The target is a Holliday junction resolvase from Bacillota.

Target sequence: MIEFTVLGEPVAQGRPKFSTVGGFPRAYDPAKSRDYKDYVRLAAREFAPAALLEGALGIAVIAYRSTPKSFSKKRAEAAERGEILPISKPDADNYLKGVKDALKGIIWKDDSQVVDAFVKKRYSSKPRIEIKIKELQ

Starting minibinder sequence: GLFEASGRGALRESDDRYYVEAPGPAKYPYQELSFELTPEDVETAKRLIRSRVFRPRIVVRKDRPDAERIARELLEVYAEQ

Predicted starting complex, target first:
Amino acid sequence: MIEFTVLGEPVAQGRPKFSTVGGFPRAYDPAKSRDYKDYVRLAAREFAPAALLEGALGIAVIAYRSTPKSFSKKRAEAAERGEILPISKPDADNYLKGVKDALKGIIWKDDSQVVDAFVKKRYSSKPRIEIKIKELQ
Amino acid sequence: GLFEASGRGALRESDDRYYVEAPGPAKYPYQELSFELTPEDVETAKRLIRSRVFRPRIVVRKDRPDAERIARELLEVYAEQ
Repeated sequence: MIEFTVLGEPVAQGRPKFSTVGGFPRAYDPAKSRDYKDYVRLAAREFAPAALLEGALGIAVIAYRSTPKSFSKKRAEAAERGEILPISKPDADNYLKGVKDALKGIIWKDDSQVVDAFVKKRYSSKPRIEIKIKELQ
Repeated sequence: GLFEASGRGALRESDDRYYVEAPGPAKYPYQELSFELTPEDVETAKRLIRSRVFRPRIVVRKDRPDAERIARELLEVYAEQ
């Protein structure tokens, strides 16, 4: 089991942008998405295995978005307990996509190895992303 | 150990590592980034510092001969801001 947390406001995978280079369109990540994935990669290196995992994997991701400052103390406490849930964008699967993209080549060889994937989107006073990786063989 | 601080960043030292951290109070706790620093990783860390979106505390271990040089290079990127 590999398990770690990346502190800070989670950033979901953004929509790719396009530009024309030499008469050809090119897709690229928005700077915010690219930078967050690089941040996750650097944080993940300390937990990376000596050799990339090559077997079947299960992953779990919890994206803790900062609790809105407009919440009352009572609502913020309820949100911390998971009783009030974030229903605004970004979508939960875009947090998962960003994490998978970041960890390919750091922890596992190919995204096709991920056979079980779970993601939750939550509020917290301590914004972070929590990542768990289990070898299923 | 050695402590160096400014409004542009801080360098701290222990027996086995340097810490380079963001200037001033941060909106959120910063992430410690403790890793093997390839030249590519160092350039990535510099770009993240320049973005001003993330507040990493970068840990440079002294088990490499260029540790102090790398730590001071990272501190200088904060000074560019």

All structures here are computed, and every change in binding is a model's judgment of a predicted interface rather than a measurement.

Mutant 1 carries the binder edit P56L and comes out far ahead of the starting design in the prediction. On the binder's fourth strand, P56 only grazes the target's Y39, whereas L56 rests against it. Elsewhere, binder L33 loses contact with target A43. Leucine probably covers the aromatic ring better, and it may also suit a strand better than proline, which lacks a backbone NH. This mutant becomes the running best.

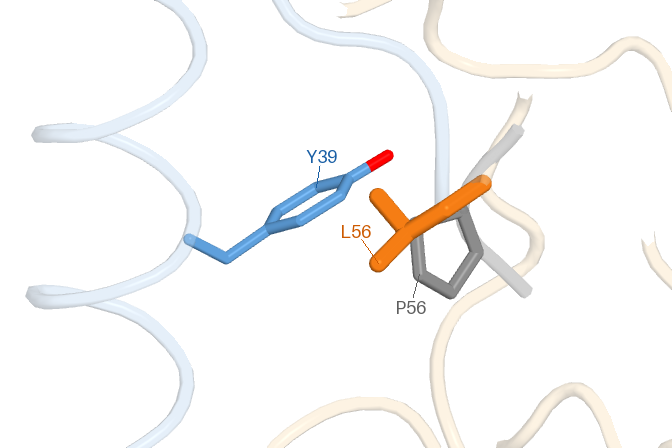
P56L beside target Y39, with the old side chain in gray, the new one in orange and target residues in blue. In every panel, a dashed line is a polar contact in that particular model; the description keeps to bonds found in a majority of the models.

Mutant 2, L48H, is predicted to destabilize the complex greatly. L48, on the binder's first helix, lies against the target's D35, D38 and Y39. Histidine keeps these contacts and adds a hydrogen bond to the Y39 backbone, but binder T44 parts from target D38, and binder F54 from target D35. The new bond apparently does not repay the cost of putting a polar ring where leucine fits. The edit is dropped.

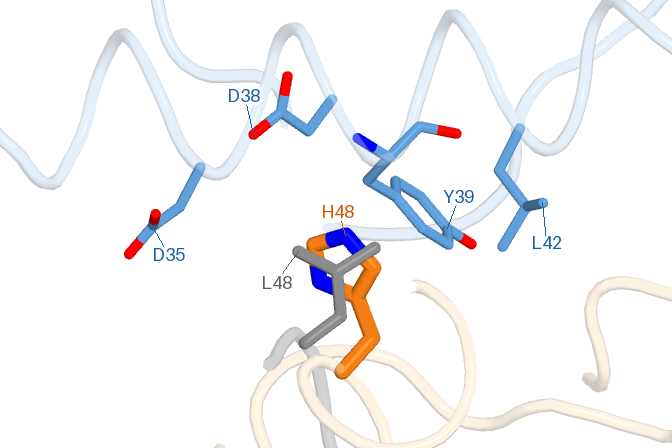
L48H with target D35, D38, Y39 and L42.

Mutant 3 combines Y30F and Q31V, and it falls far behind the running best in the prediction. The binder's loop residue Y30 barely reaches target L7, and F30 has no steady partner. Q31, on the third strand, hydrogen-bonds to the backbone of target L7 and touches Y39 and A43, while valine keeps only Y39. Binder S34 also loses its hydrogen bond to target E46. Valine's inability to bond to L7 is a plausible cause, but the two edits cannot be separated, and neither is kept.

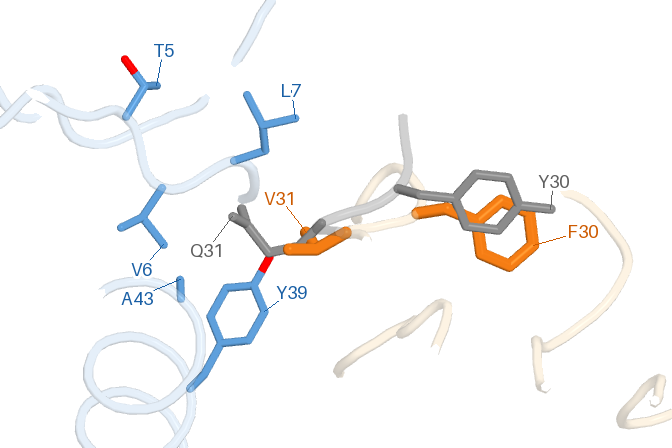
Q31V and Y30F with target T5, V6, L7, Y39 and A43.

For mutant 4, L33I with A45D, the predicted effect is strongly negative. In the running best, L33 on the binder's third strand leans on target L42, and A45 on its first helix just brushes the same residue. The mutant cannot be placed on the target with confidence, so there are no new contacts to read. A charge beside that leucine or a branch close to the strand's backbone could each be responsible. Both edits are discarded.

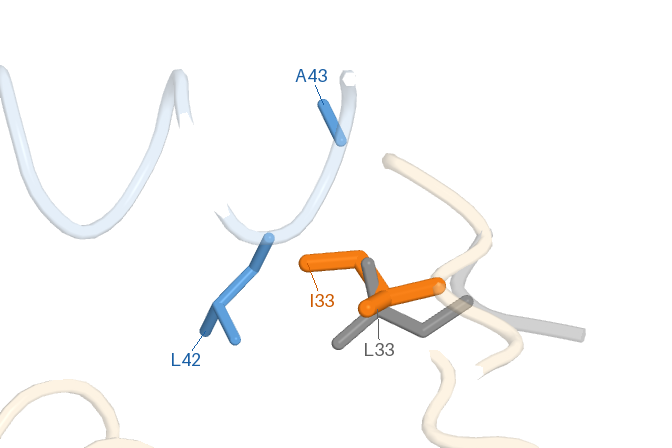
L33I with target L42 and A43.

Mutant 5 is F54V, which the prediction puts far behind. From a binder loop, F54 spans the target's D35, Y36 and Y39. Valine holds on to Y39 and picks up L7 but gives up D35 and Y36, while binder Q31 loses target A43 and binder L48 loses target D38. A small hydrophobic side chain seems unable to replace the ring's broad coverage of the target helix. F54 stays.

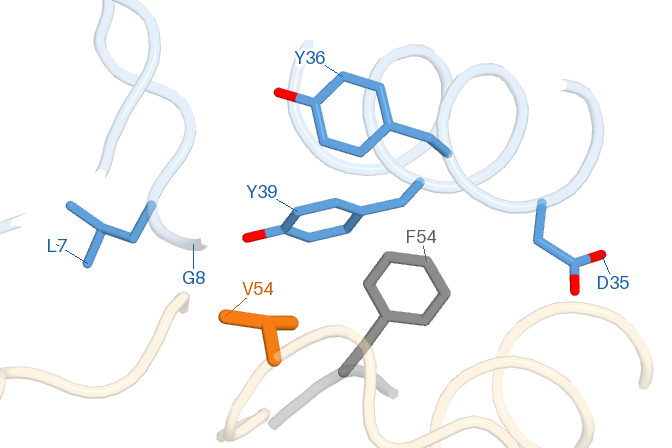
F54V with target L7, G8, D35, Y36 and Y39.

Mutant 6 pairs L33F with F54R and is predicted to destabilize the complex severely. F33 reaches the target's Y39 and A43 as well as L42, and new contacts form from binder L48 to target L42 and from binder V53 to target Y39. R54, however, sits against target L7 and Y39, leaving D35 and Y36 just as valine does. That shared loss suggests the ring at 54 matters, though F33 may contribute too. The running best is unchanged.

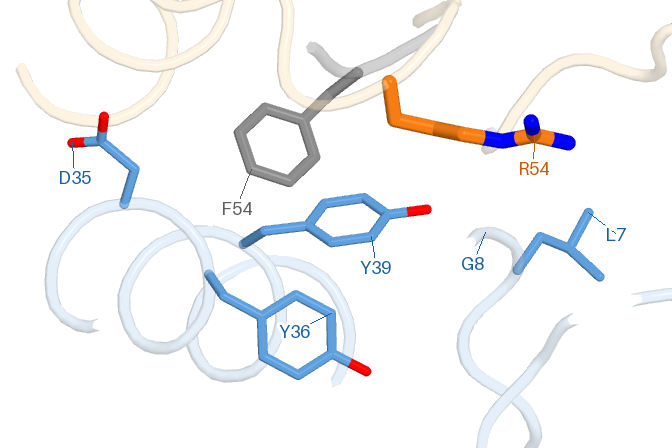
F54R with target L7, G8, D35, Y36 and Y39.

Mutant 7, T44F, has a large negative predicted effect. T44 lies on the binder's first helix, against the target's D38 and L42. With phenylalanine there, no reliable binding arrangement emerges. The space between the two helices may be too tight for a ring, although there are no new contacts to confirm this. Threonine is retained.

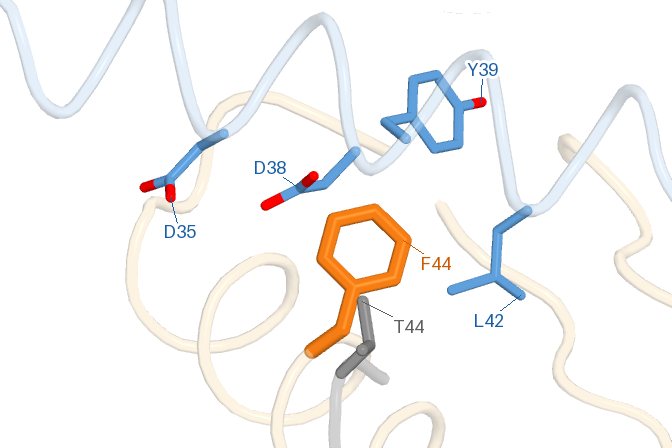
T44F with target D35, D38, Y39 and L42.

Mutant 8 brings together Q31Y and L33D, and it trails by a wide margin in the prediction. Y31 still touches target Y39 and A43, but its hydrogen bond goes to the backbone of A43 instead of L7. D33 gives up leucine's contact with target L42 and puts a negative charge near target E46. The binder shifts, its S34 loses the bond to E46, and its F35 leaves target R45 and E46. Charge repulsion and the lost bond to L7 are both plausible causes. Neither edit goes forward.

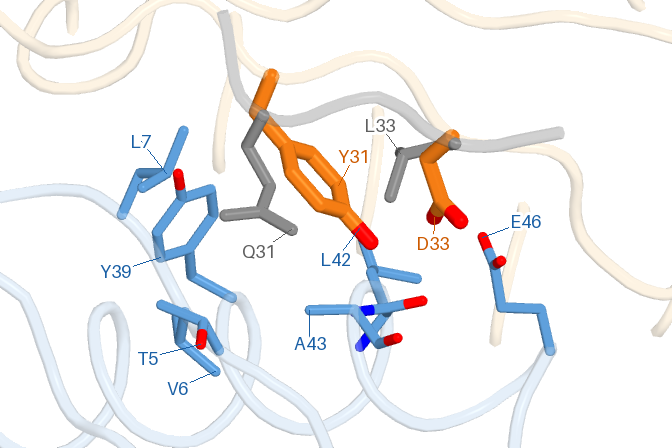
Q31Y and L33D with target T5, V6, L7, Y39, L42, A43 and E46.

Mutant 9, A45L, is predicted to stabilize the complex. Where the binder's alanine hardly meets target L42, leucine makes real contact. Binder R47 also settles against target R34, while binder F35, T44 and L48 lose contact with target E46, L42 and D38, respectively. The likely benefit is that a longer nonpolar side chain fills the gap beside a hydrophobic target residue. The running best now holds P56L and A45L.

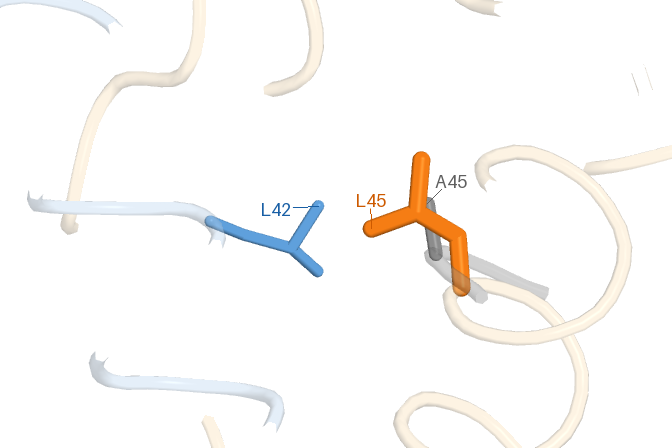
A45L beside target L42.

With mutant 10, L33W, the predicted effect is sharply negative. In the current running best, binder L33 touches both L42 and A43 on the target, and tryptophan keeps only L42. Binder S34 gains a backbone hydrogen bond with target E46, which binder F35 now also touches. However, binder Q31, R47 and F54 lose their nonpolar contacts with target A43, R34 and D35, respectively. The bulky ring probably disturbs the fit well beyond its own site, and it is not kept.

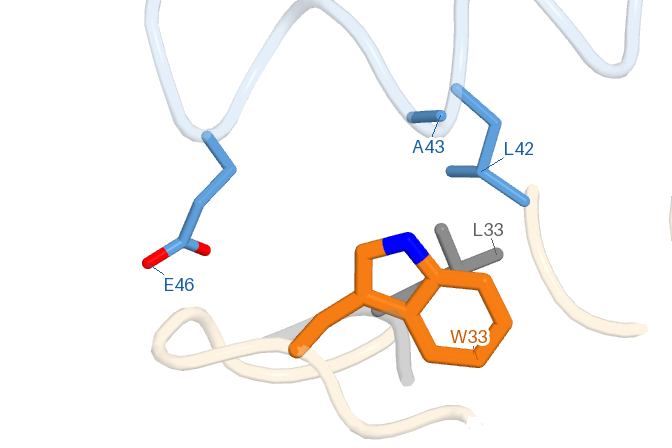
L33W with target L42, A43 and E46.

Mutant 11, L45K, lands far behind in the prediction. The binder's lysine makes only glancing contact with target L42, undoing what leucine gained. Lysine is long, but its flexibility and charged tip presumably make it a poor partner for a hydrophobic patch. Together with the earlier A45L result, this points to nonpolar bulk as the useful property here. L45 remains.

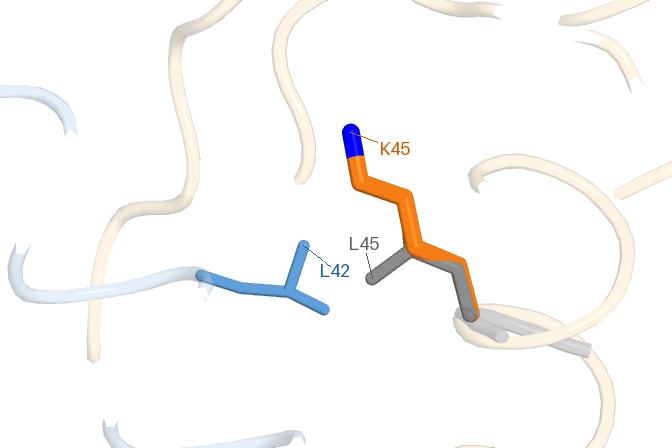
L45K beside target L42.

Mutant 12 changes two neighbors in a binder loop, F35P and E36R, and comes out ahead in the prediction. F35 lies against the target's L42 and R45, whereas proline scarcely touches L42. E36 only grazes target R45, and R36 brings a like charge close to it. Binder Q31 also loses target A43, and binder S34 loses its bond to target E46. These contacts do not explain the gain. Proline might stiffen the loop in a useful shape, but neither edit is tested alone. Both join P56L and A45L in the running best.

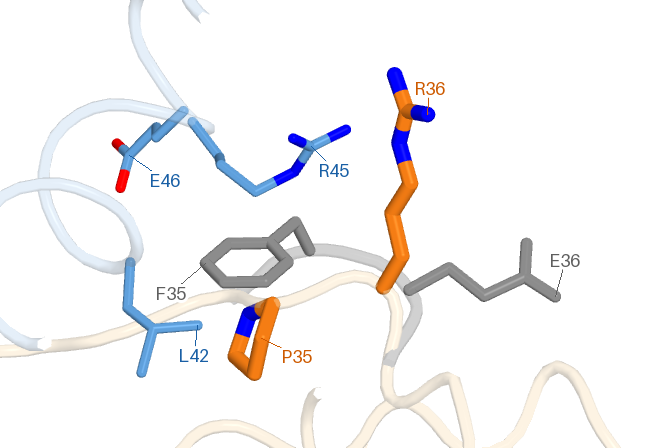
F35P and E36R with target L42, R45 and E46.

Mutant 13, R47G, is predicted to destabilize the complex. R47, on the binder's first helix, forms salt bridges with the target's D35 and D38 and lies along R34 despite their shared charge. Glycine makes no lasting contact with the target. The lost pairing with the aspartates is the likely cost, and glycine may also loosen the helix. The edit is set aside.

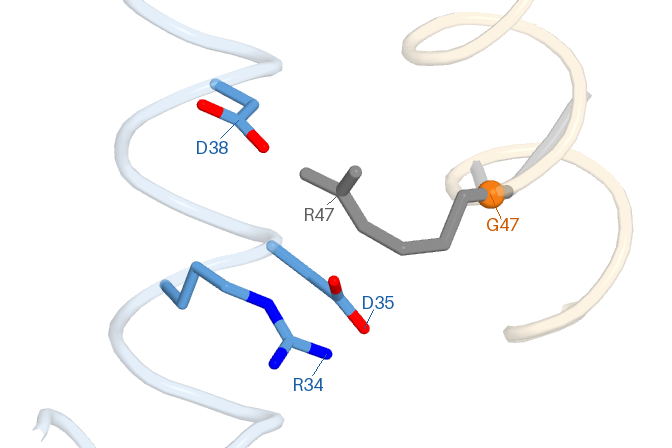
R47G with target R34, D35 and D38.

Mutant 14, S34T with R47H, comes out behind in the prediction. At binder loop position 34, serine and threonine alike barely reach target E46. H47 hydrogen-bonds to target D35 but has neither arginine's salt bridges nor its contact with target R34, and binder T44 regains target L42. As with glycine, the result fits a need for a long, positively charged side chain at 47, though a share for S34T cannot be excluded. The running best stands.

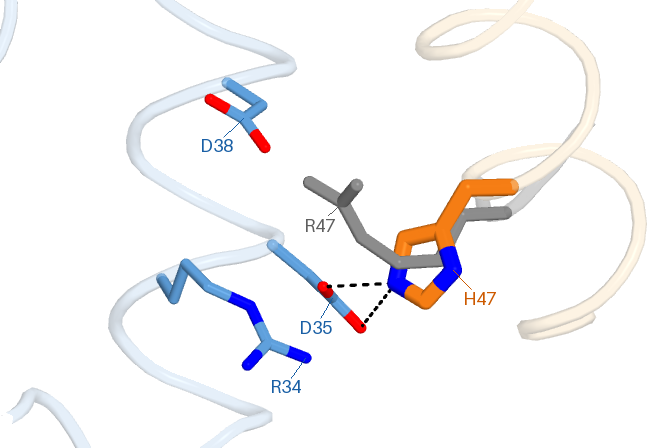
R47H with target R34, D35 and D38.

Mutant 15 is P29V, and its predicted effect is heavily negative. P29, in a binder loop, rests on target L7, and valine touches both L7 and G8. Binder Q31 gains contact with L7 and a hydrogen bond to target Y39, and binder D41 meets target L42. The added contacts do not account for the decline. Proline's rigidity may help set the loop leading into the third strand, and it stays.

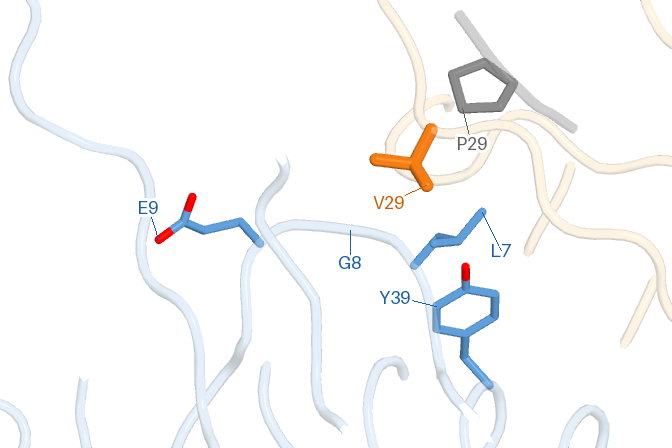
P29V with target L7, G8, E9 and Y39, with the old binder laid onto the new pose.

Mutant 16 combines Q31V and F54R, which together are predicted to destabilize the complex greatly. V31 keeps target Y39 but cannot bond to the L7 backbone. R54 also keeps Y39, but trades target D35 and Y36 for G8 and a hydrogen bond to the E9 backbone. Binder L33 moves from target L42 to Y39, and binder D41 gains target L42 and R45, while binder P29 loses L7 and binder L56 loses Y39. Each edit repeats a loss seen earlier, so either could be at fault, and both are dropped.

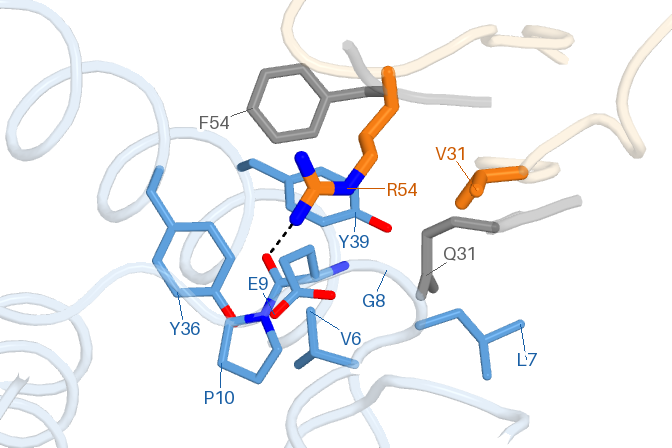
F54R and Q31V with target V6, L7, G8, E9, P10, Y36 and Y39.

Mutant 17, Q31V with T44R, is far behind the running best in the prediction. V31 again lacks the bond to target L7. Where T44 touches only target D38, R44 forms a salt bridge with it and reaches target R41 and L42, but its charge sits near the target's R41 and R45. The binder shifts, and its D41 meets target R45. Binder R47 loses its contact with target R34 and its salt bridge to D35, and binder F54 leaves D35 too. Crowding at 44 would fit the phenylalanine result, but Q31V clouds the inference. Neither edit is kept.

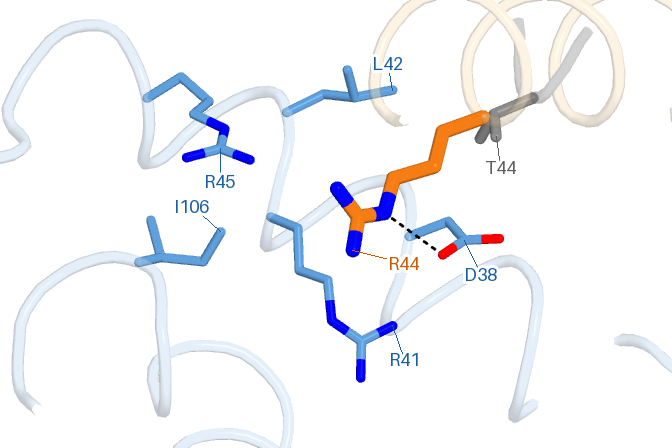
T44R with target D38, R41, L42, R45 and I106.

The best design overall is mutant 12, carrying F35P, E36R, A45L and P56L. It comes out far ahead of the starting design in the prediction, and its interface is modelled with confidence.

Final sequence: GLFEASGRGALRESDDRYYVEAPGPAKYPYQELSPRLTPEDVETLKRLIRSRVFRLRIVVRKDRPDAERIARELLEVYAEQ

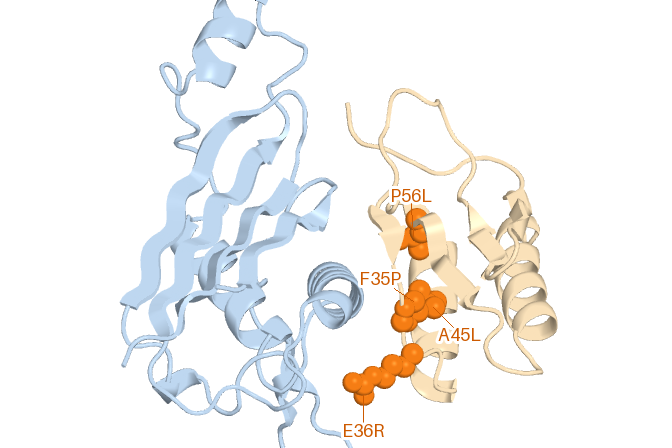
The whole final complex, with the target in pale blue, the binder in pale orange and the side chains that differ from the start as orange spheres.

The predictions favor a binder that covers the target helix running from R34 to E46, with nonpolar side chains gathered around Y39 and L42. Target Y39 is best served by leucines at binder positions 48 and 56 and a phenylalanine at 54 that also reaches D35 and Y36. Target L42 is best served by leucines at 33 and 45. On the polar side, arginine at binder position 47 is favored for pairing with target D35 and D38, with the compact threonine at 44 beside it. Near target L7, the predictions favor proline at 29 and glutamine at 31 with its hydrogen bond to the target backbone, although 31 is never changed alone. P35 and R36 are favored as a pair, for reasons the contacts leave open.

The predictions disfavor polar or charged replacements for the binder's interface leucines, oversized side chains at 33 and 44, and loss of the ring at 54 or the positive charge at 47. An added hydrogen bond or salt bridge is not enough in these models when the surrounding fit suffers. The gains that are easiest to interpret come from placing leucine where a small residue only just reaches Y39 or L42 on the target.